The starting design was a 64-residue minibinder that lay against an actinomycete Xaa-Pro aminopeptidase, pairing its first strand with a target strand and resting its helix on a neighbouring hydrophobic surface. All structures and outcomes described here were computed, not measured.

Target sequence: MNELSEPVHYLDHWQGAHSPRTLPVSGTFSPVQRRVYDAVHEAQEAGIAAVAPGARYRDFHDAAQRYLTARLVEWGFIEGPVERAYELGLQRRFTMAGTGHMLGLDVHDCAQARSESYVDGVLEPGMCLTVEPGLYFQPDDLTVPPEYRGVGVRIEDDLVVTADGNENLSAALPRSAPEVEDWMARLTR

Starting sequence: QDQLMEVDPTSKKIRNKKGERLYKHTPVIYGFDEDGNKVERSSGSMVTKDKKDILKFLTELLLR

Predicted starting complex, target first:
């Protein structure tokens, strides 16, 4: 949590942007880390693709979560078929409860724009939101192979809804696994 | 064991008294302890005119 300090003459009440990235400490994802990372990245792409004027707020969450559910079924960690697994919420054992939230004026003033109260609301140009899927495998979860245990990945981008789609405000940051590894390689050489 | 870290590249739009849009970058770098708890490893603050400077700042912070 950042403290507001004012090196400028005055501070606008504009909400802050927040775009977490998951990075490999060694500079290279292990095969399992890469598999998990790519699944989260592609789920995020599916969520971002669902953010458009006229779409429901829940649509990006559903898109990302269905993608992750399909991967978890494919990996054998939850029972398929995918449509049934998603209906039952089986993926929730490994995902966060929400895939994103609305960005408003102030965190304290955004209660009415929070996802719980706006789930069926329709997106309109100018609205801002996050798309931040994640997959987390607990260190003591004996139901998955040992190499997955303790792996956690989350990737978050901030979007603004435009007249015909969205603009990704986080685009300046490396996001794909190759981009992340290239960035880390420049840091560790 | 192979480890991951999470970087939080927070930037906020702000305005100076001349009405210029600036960005206050307040990134945090997290590691994880043996129990899986997120632990702050480093952080910083910088104000610039370009939102893309968050990447340069993160690079500097990671090299410290």
């Amino acid at each position: 949590m950042n403290e507001l300090s004012e090196p400028v003459h005055y501070l606008d009440h504009w909400q802050g942007a927040h775009s977490p990235r998951t990075l490999p400490v060694s500079g290279t994802f292990s095969p399992v880390q890469r598999r998990v990372y790519d699944a989260v990245h592609e789920a995020q792409e599916a969520g971002i693709a669902a953010v458009a004027p006229g779409a429901r707020y829940r649509d990006f969450h559903d898109a990302a979560q269905r993608y992750l559910t399909a991967r978890l079924v494919e990996w054998g960690f939850i029972e398929g078929p995918v449509e049934r697994a998603y209906e039952l919420g089986l993926q929730r054992r490994f995902t966060m409860a929400g895939t994103g939230h609305m960005l408003g004026l102030d965190v304290h003033d955004c209660a009415q724009a929070r996802s719980e109260s706006y789930v069926d609301g329709v997106l309109e140009p100018g609205m801002c939101l996050t798309v931040e899927p994640g997959l987390y495998f607990q260190p003591d979860d004996l139901t998955v192979p040992p190499e997955y245990r303790g792996v956690g990945v989350r990737i978050e981008d901030d979007l603004v809804v435009t007249a015909d789609g969205n603009e990704n405000l986080s685009a300046a940051l490396p996001r794909s696994a190759p981009e992340v590894e290239d960035w880390m390689a420049r840091l560790t050489r | 064991q192979d480890q991951l870290m999470e970087v939080d590249p927070t930037s906020k739009k702000i305005r100076n008294k001349k009405g210029e849009r600036l960005y206050k970058h307040t990134p945090v770098i997290y590691g994880f302890d043996e129990d899986g708890n997120k632990v702050e490893r480093s952080s910083g603050s910088m104000v610039t005119k370009d939102k893309k400077d968050i990447l340069k700042f993160l690079t500097e912070l990671l090299l410290r």

Binder Gln3, Met5 and Val7 formed backbone hydrogen bonds with target Val25, Leu23 and Arg21, respectively. Between them, binder Leu4 nestled among target Thr22, Pro24, Phe29 and Gln33, and binder Glu6 formed a salt bridge with target Arg154. From the binder helix, Leu55 and Leu58 met target Trp183, Thr59 met target Leu187, and Leu62 met target Leu23. This design was the first reference, the best design so far against which each mutant was compared.

## Mutant 1

For binding to the target, L4V/S11P/N16H/K24D was predicted to be detrimental. The mutant could not be placed reliably, so its contacts were unknown. Of the replaced residues, only Leu4 had been substantially engaged. A shorter valine may have filled its site poorly, although proline at binder position 11 could also have disturbed the first strand. The reference was unchanged.

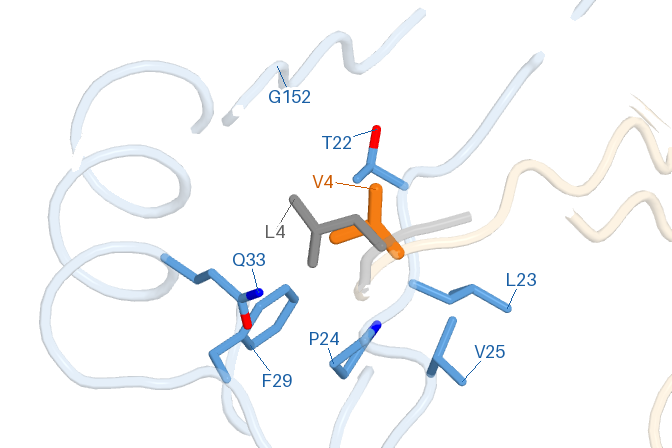
L4V is shown near target Thr22, Pro24, Phe29 and Gln33, with the old side chain gray, the new one orange and target residues blue. Throughout, dashed lines are the polar contacts of just the one model drawn; a bond that most other predictions lack is treated as absent in the text.

## Mutant 2

Following D2S/K52A, the binder was expected to bind about as strongly as before. Binder Ser2 formed hydrogen bonds with target Gln33, which the aspartate had only grazed, while Ala52 in the helix lost the lysine's contact with target Ala172. Gain and loss may have cancelled, or both may have mattered little. Neither mutation was kept.

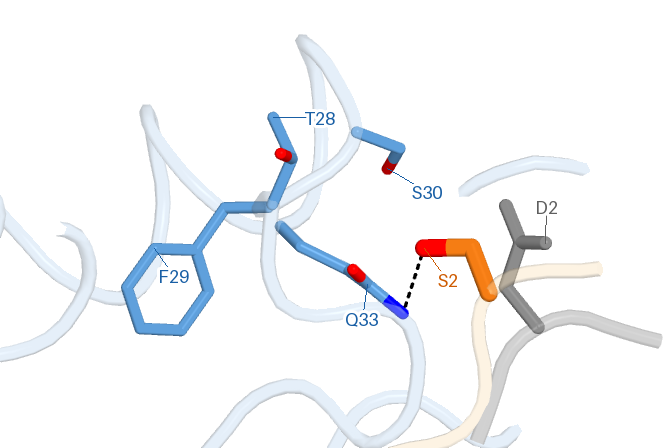
D2S is shown beside target Thr28, Phe29, Ser30 and Gln33.

## Mutant 3

The prediction for D2N/K13P/G36N/L55Q was enhanced binding. Binder Asn2, whose amide can both donate and accept hydrogen bonds, bonded to target Ser26, Gln33 and the Thr28 backbone. Binder Pro13 lay against target Leu11, where lysine had merely brushed target Trp14. On the third strand, Asn36 gained a contact with target Pro139, while helix position 55 moved from target Trp183 to Leu173. The whole binder also shifted, so no single mutation could be credited. This mutant became the reference.

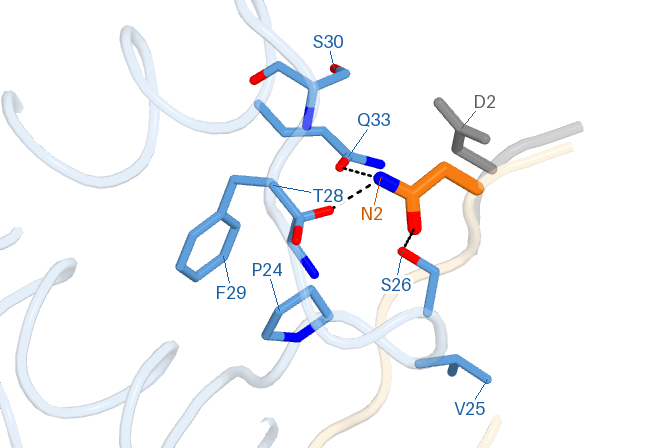
D2N is shown with target Ser26, Thr28 and Gln33.

## Mutant 4

When introduced into the reference, L4I/K51E was predicted to impair binding severely, and it was discarded. No dependable arrangement of the complex emerged. Isoleucine is as hydrophobic as leucine but branches nearer the backbone, a shape that may have fitted poorly beside target Thr22 and Phe29. Binder Lys51 had only skimmed target Leu169, although an effect of reversing its charge could not be excluded.

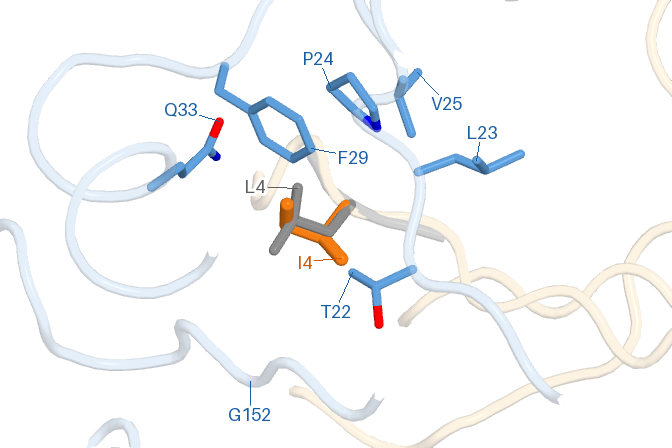
L4I is shown among target Thr22, Pro24, Phe29 and Gln33.

## Mutant 5

Compared with the reference, L4S/E6M/L58W was modelled as the weaker binder and was not retained. Its position on the target was uncertain. Serine would have removed most of the hydrophobic surface of binder Leu4, and methionine could not have preserved the salt bridge to target Arg154. In the helix, a bulky tryptophan may have crowded target Trp183.

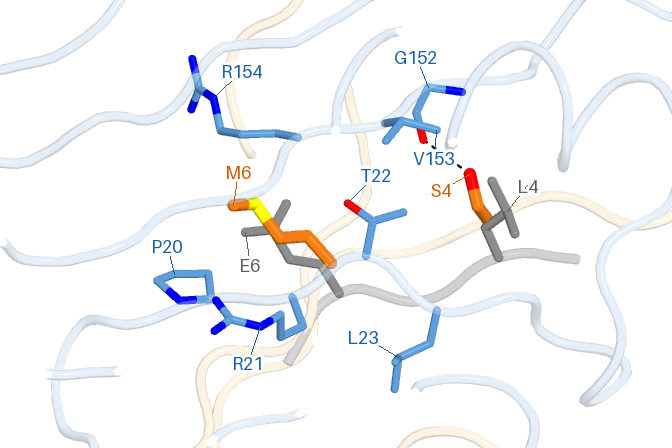
L4S/E6M is shown near target Pro20, Thr22 and Arg154.

## Mutant 6

For predicted binding, L4V/E6D/K51L was strongly detrimental, and the reference stood. The model gave no trustworthy contacts. Both strand mutations preserved chemical character while shortening the side chain, suggesting that reach towards target Phe29 and Arg154 mattered. Their effects could not be separated from each other or from that of K51L at the interface edge.

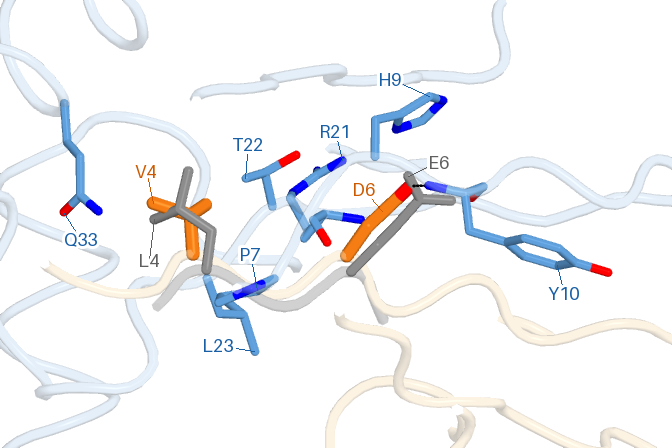
L4V/E6D is shown with target Arg21, Thr22, Leu23 and Gln33.

## Mutant 7

Following N2Q/P9I, the binder was predicted to bind more weakly, and both mutations were dropped. No binding mode was clearly established. The longer glutamine may have misaligned the hydrogen bonds of binder Asn2. Isoleucine, meanwhile, removed the backbone constraint of binder Pro9, which had rested against target Ser19 and Leu173.

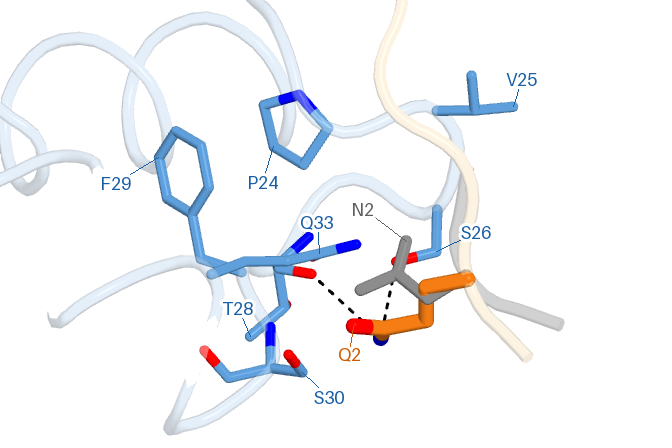
N2Q is shown beside target Ser26, Thr28 and Gln33.

## Mutant 8

For D8E/T59D, the calculation indicated enhanced binding. Binder Asp8 had hydrogen-bonded to target His18. The longer Glu8 gave up that bond but lay along target His18 and Pro20 and reached Arg154, giving this arginine another acidic partner. Binder Asp59, like the threonine before it, bonded to target Trp183 and touched Leu187.

Elsewhere, binder Pro9 gained a backbone hydrogen bond with target Ser19, while salt bridges to target Asp12 were lost. The new bridge to Arg154 was a plausible source of the gain, though D8E was not isolated. The pair entered the reference.

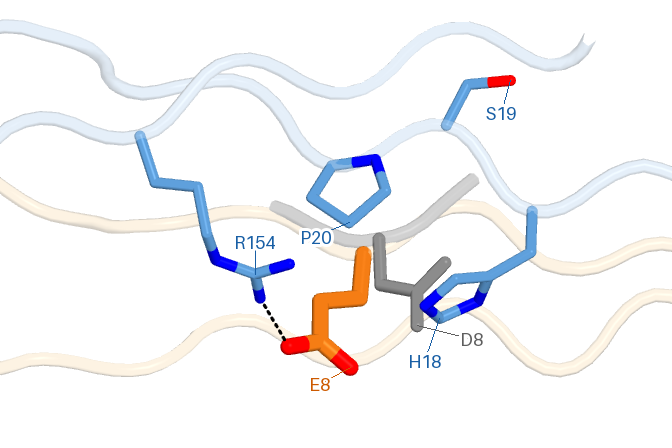
D8E is shown with target His18, Ser19, Pro20 and Arg154.

## Mutant 9

Introducing Y23Q/D59Q/L62T/L63V greatly impaired computed binding, and the reference was retained. The complex was too uncertain to interpret. Binder Leu62 had covered target Leu23, Trp183 and Leu187, and binder Leu63 had also met Leu187, so smaller or more polar replacements probably covered this hydrophobic patch less well. D59Q may have altered the hydrogen bond to target Trp183, and Y23Q, outside the interface, may have affected the fold.

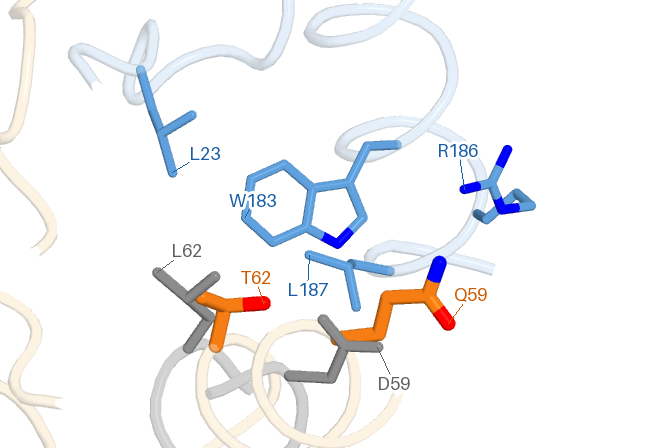
D59Q/L62T is shown against target Leu23, Trp183, Arg186 and Leu187.

## Mutant 10

Relative to the reference, Q1S/Q3G/F57L was predicted to bind more tightly. Binder Gly3 lost the glutamine's side-chain contact with target Val25 but kept the backbone hydrogen bond, and neither Ser1 nor Leu57 engaged the target consistently. Binder Asn2 gained a bond to the backbone of target Gly150, while binder Leu4 lost contact with target Pro24. These modest changes did not clearly explain the improvement. All three mutations were carried forward.

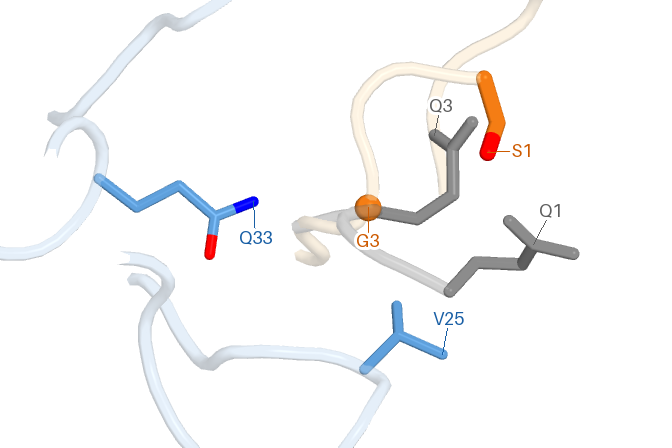
Q1S/Q3G is shown near target Val25 and Gln33.

## Mutant 11

For binding to the target, N36G/D59T was computed to be highly detrimental and was rejected. Both mutations restored starting residues. Binder Gly36 lost the asparagine's contacts with target Pro139 and Gly150, including a hydrogen bond to the latter's backbone. Binder Thr59 still touched target Leu187 but lacked the bond to Trp183. Because threonine had made that bond in an earlier reference, its loss probably depended on context. At least one of these positions therefore appeared important.

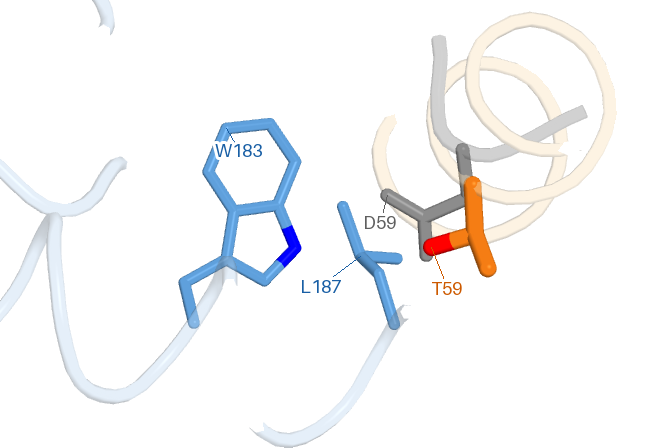
D59T is shown beside target Trp183 and Leu187.

## Mutant 12

Following L4F/R21L/R41F/L62V, the binder was expected to bind far more weakly, leaving the reference in place. No convincing placement was found. Phenylalanine may have been too large for the site of binder Leu4, and valine too short to span the patch beneath binder Leu62. Replacing two peripheral arginines also made the binder's sheet more hydrophobic, with unknown effect.

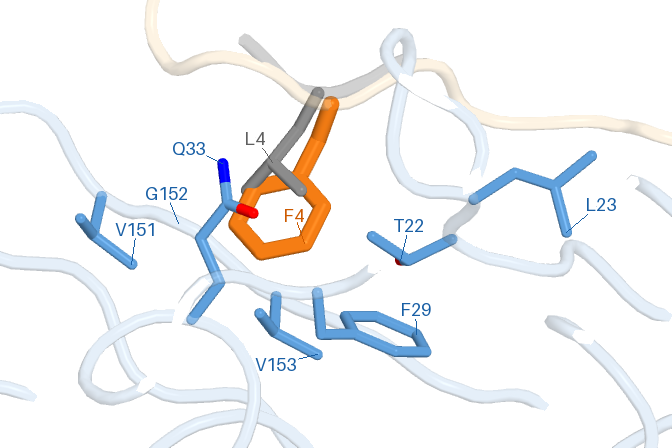
L4F is shown among target Thr22, Phe29, Gln33 and Gly152.

## Mutant 13

The prediction for R21N/E34L was sharply reduced binding, and the pair was set aside. Binder Arg21 and Glu34 had made only glancing contacts with target Gln15 and Pro139, respectively, and their replacements made no lasting ones. Such small losses did not account for so large a decline. Effects on the binder's own conformation remained possible.

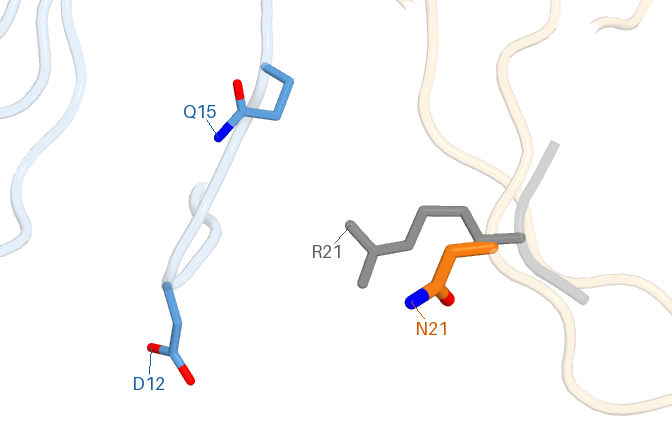
R21N is shown near target Asp12 and Gln15.

## Mutant 14

When introduced into the reference, L4R/E8V/P9D/D35N severely impaired predicted binding and was not adopted. Binder Arg4 left target Phe29 and Gln33 and bonded to the Gly152 backbone. Binder Val8 could not form a salt bridge, Asp9 lost the proline's contact with target Leu173, and Asn35 lost a marginal one with target Pro139. The binder shifted, and its Glu6 also disengaged from target Arg154. Depriving that arginine of both acidic partners probably contributed to the decline.

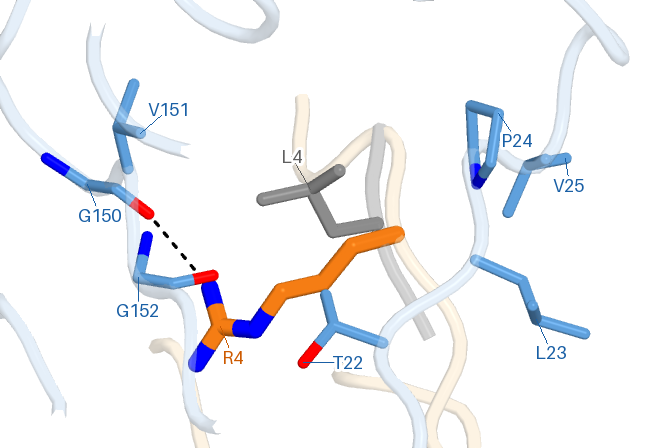
L4R is shown with target Thr22, Gly150, Val151 and Gly152.

## Mutant 15

Against the reference, P27A/I29V/K51L was modelled as the tighter binder and replaced it. Positions 27 and 29, on the binder's second strand, had no persistent target contact before or after. Binder Leu51 exchanged the lysine's hydrogen bond to the backbone of target Gln15 for a faint contact with target Leu169. Binder Pro9 gained a hydrogen bond to target His18, and binder Leu58 took over its contact with target Leu173. The benefit may thus have been indirect. K51L had also appeared in mutant 6, which hinted that the strand mutations had caused that earlier decline.

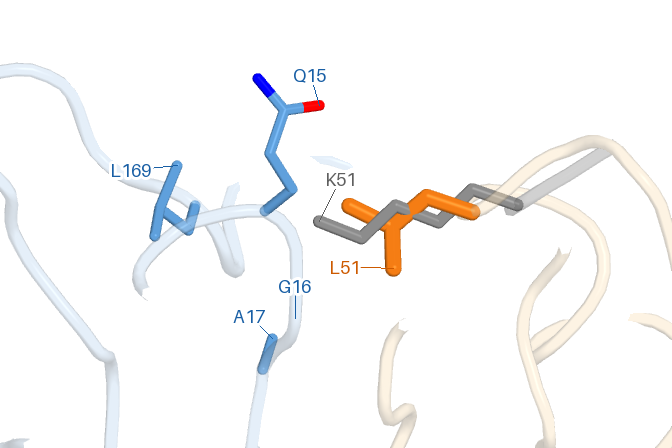
K51L is shown near target Gln15, Gly16, Ala17 and Leu169.

## The resulting interface

Mutant 15 was the best design overall, with predicted binding far better than at the start and a confidently modelled interface. It combined the mutations of mutants 3, 8, 10 and 15.

Final sequence: SNGLMEVEPTSKPIRNKKGERLYKHTAVVYGFDEDNNKVERSSGSMVTKDLKDIQKLLDELLLR

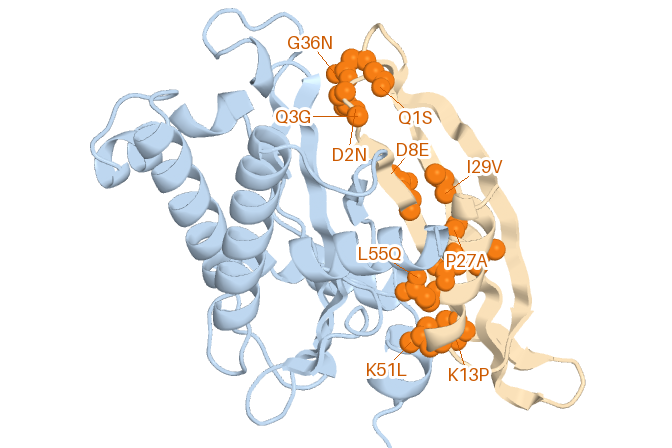
The final complex is shown with the target pale blue, the binder pale orange and side chains that differ from the start as orange spheres.

The predictions favoured a binder strand paired through its backbone along target residues 17 to 25. On that strand, they favoured Leu4 beside target Thr22, Phe29 and Gln33, hydrophobic Met5 and Val7 over target Leu23, and glutamates at positions 6 and 8 long enough to reach target Arg154, followed by Pro9. Binder Asn2 and Asn36 supplied compact amides near target Gln33, Pro139 and Gly150. On the helix, leucines at positions 58, 62 and 63 covered the hydrophobic patch around target Trp183 and Leu187, with binder Asp59 accepting a hydrogen bond from the tryptophan.

The predictions disfavoured shortening or neutralising the glutamates, shrinking binder Leu62, and removing binder Asn36 and Asp59, or Arg21 and Glu34, as pairs. Every mutant that replaced binder Leu4 also fared worse, whether the substitute was smaller, larger, differently branched or charged. Although each carried other mutations, that consistency made this leucine the clearest residue to preserve.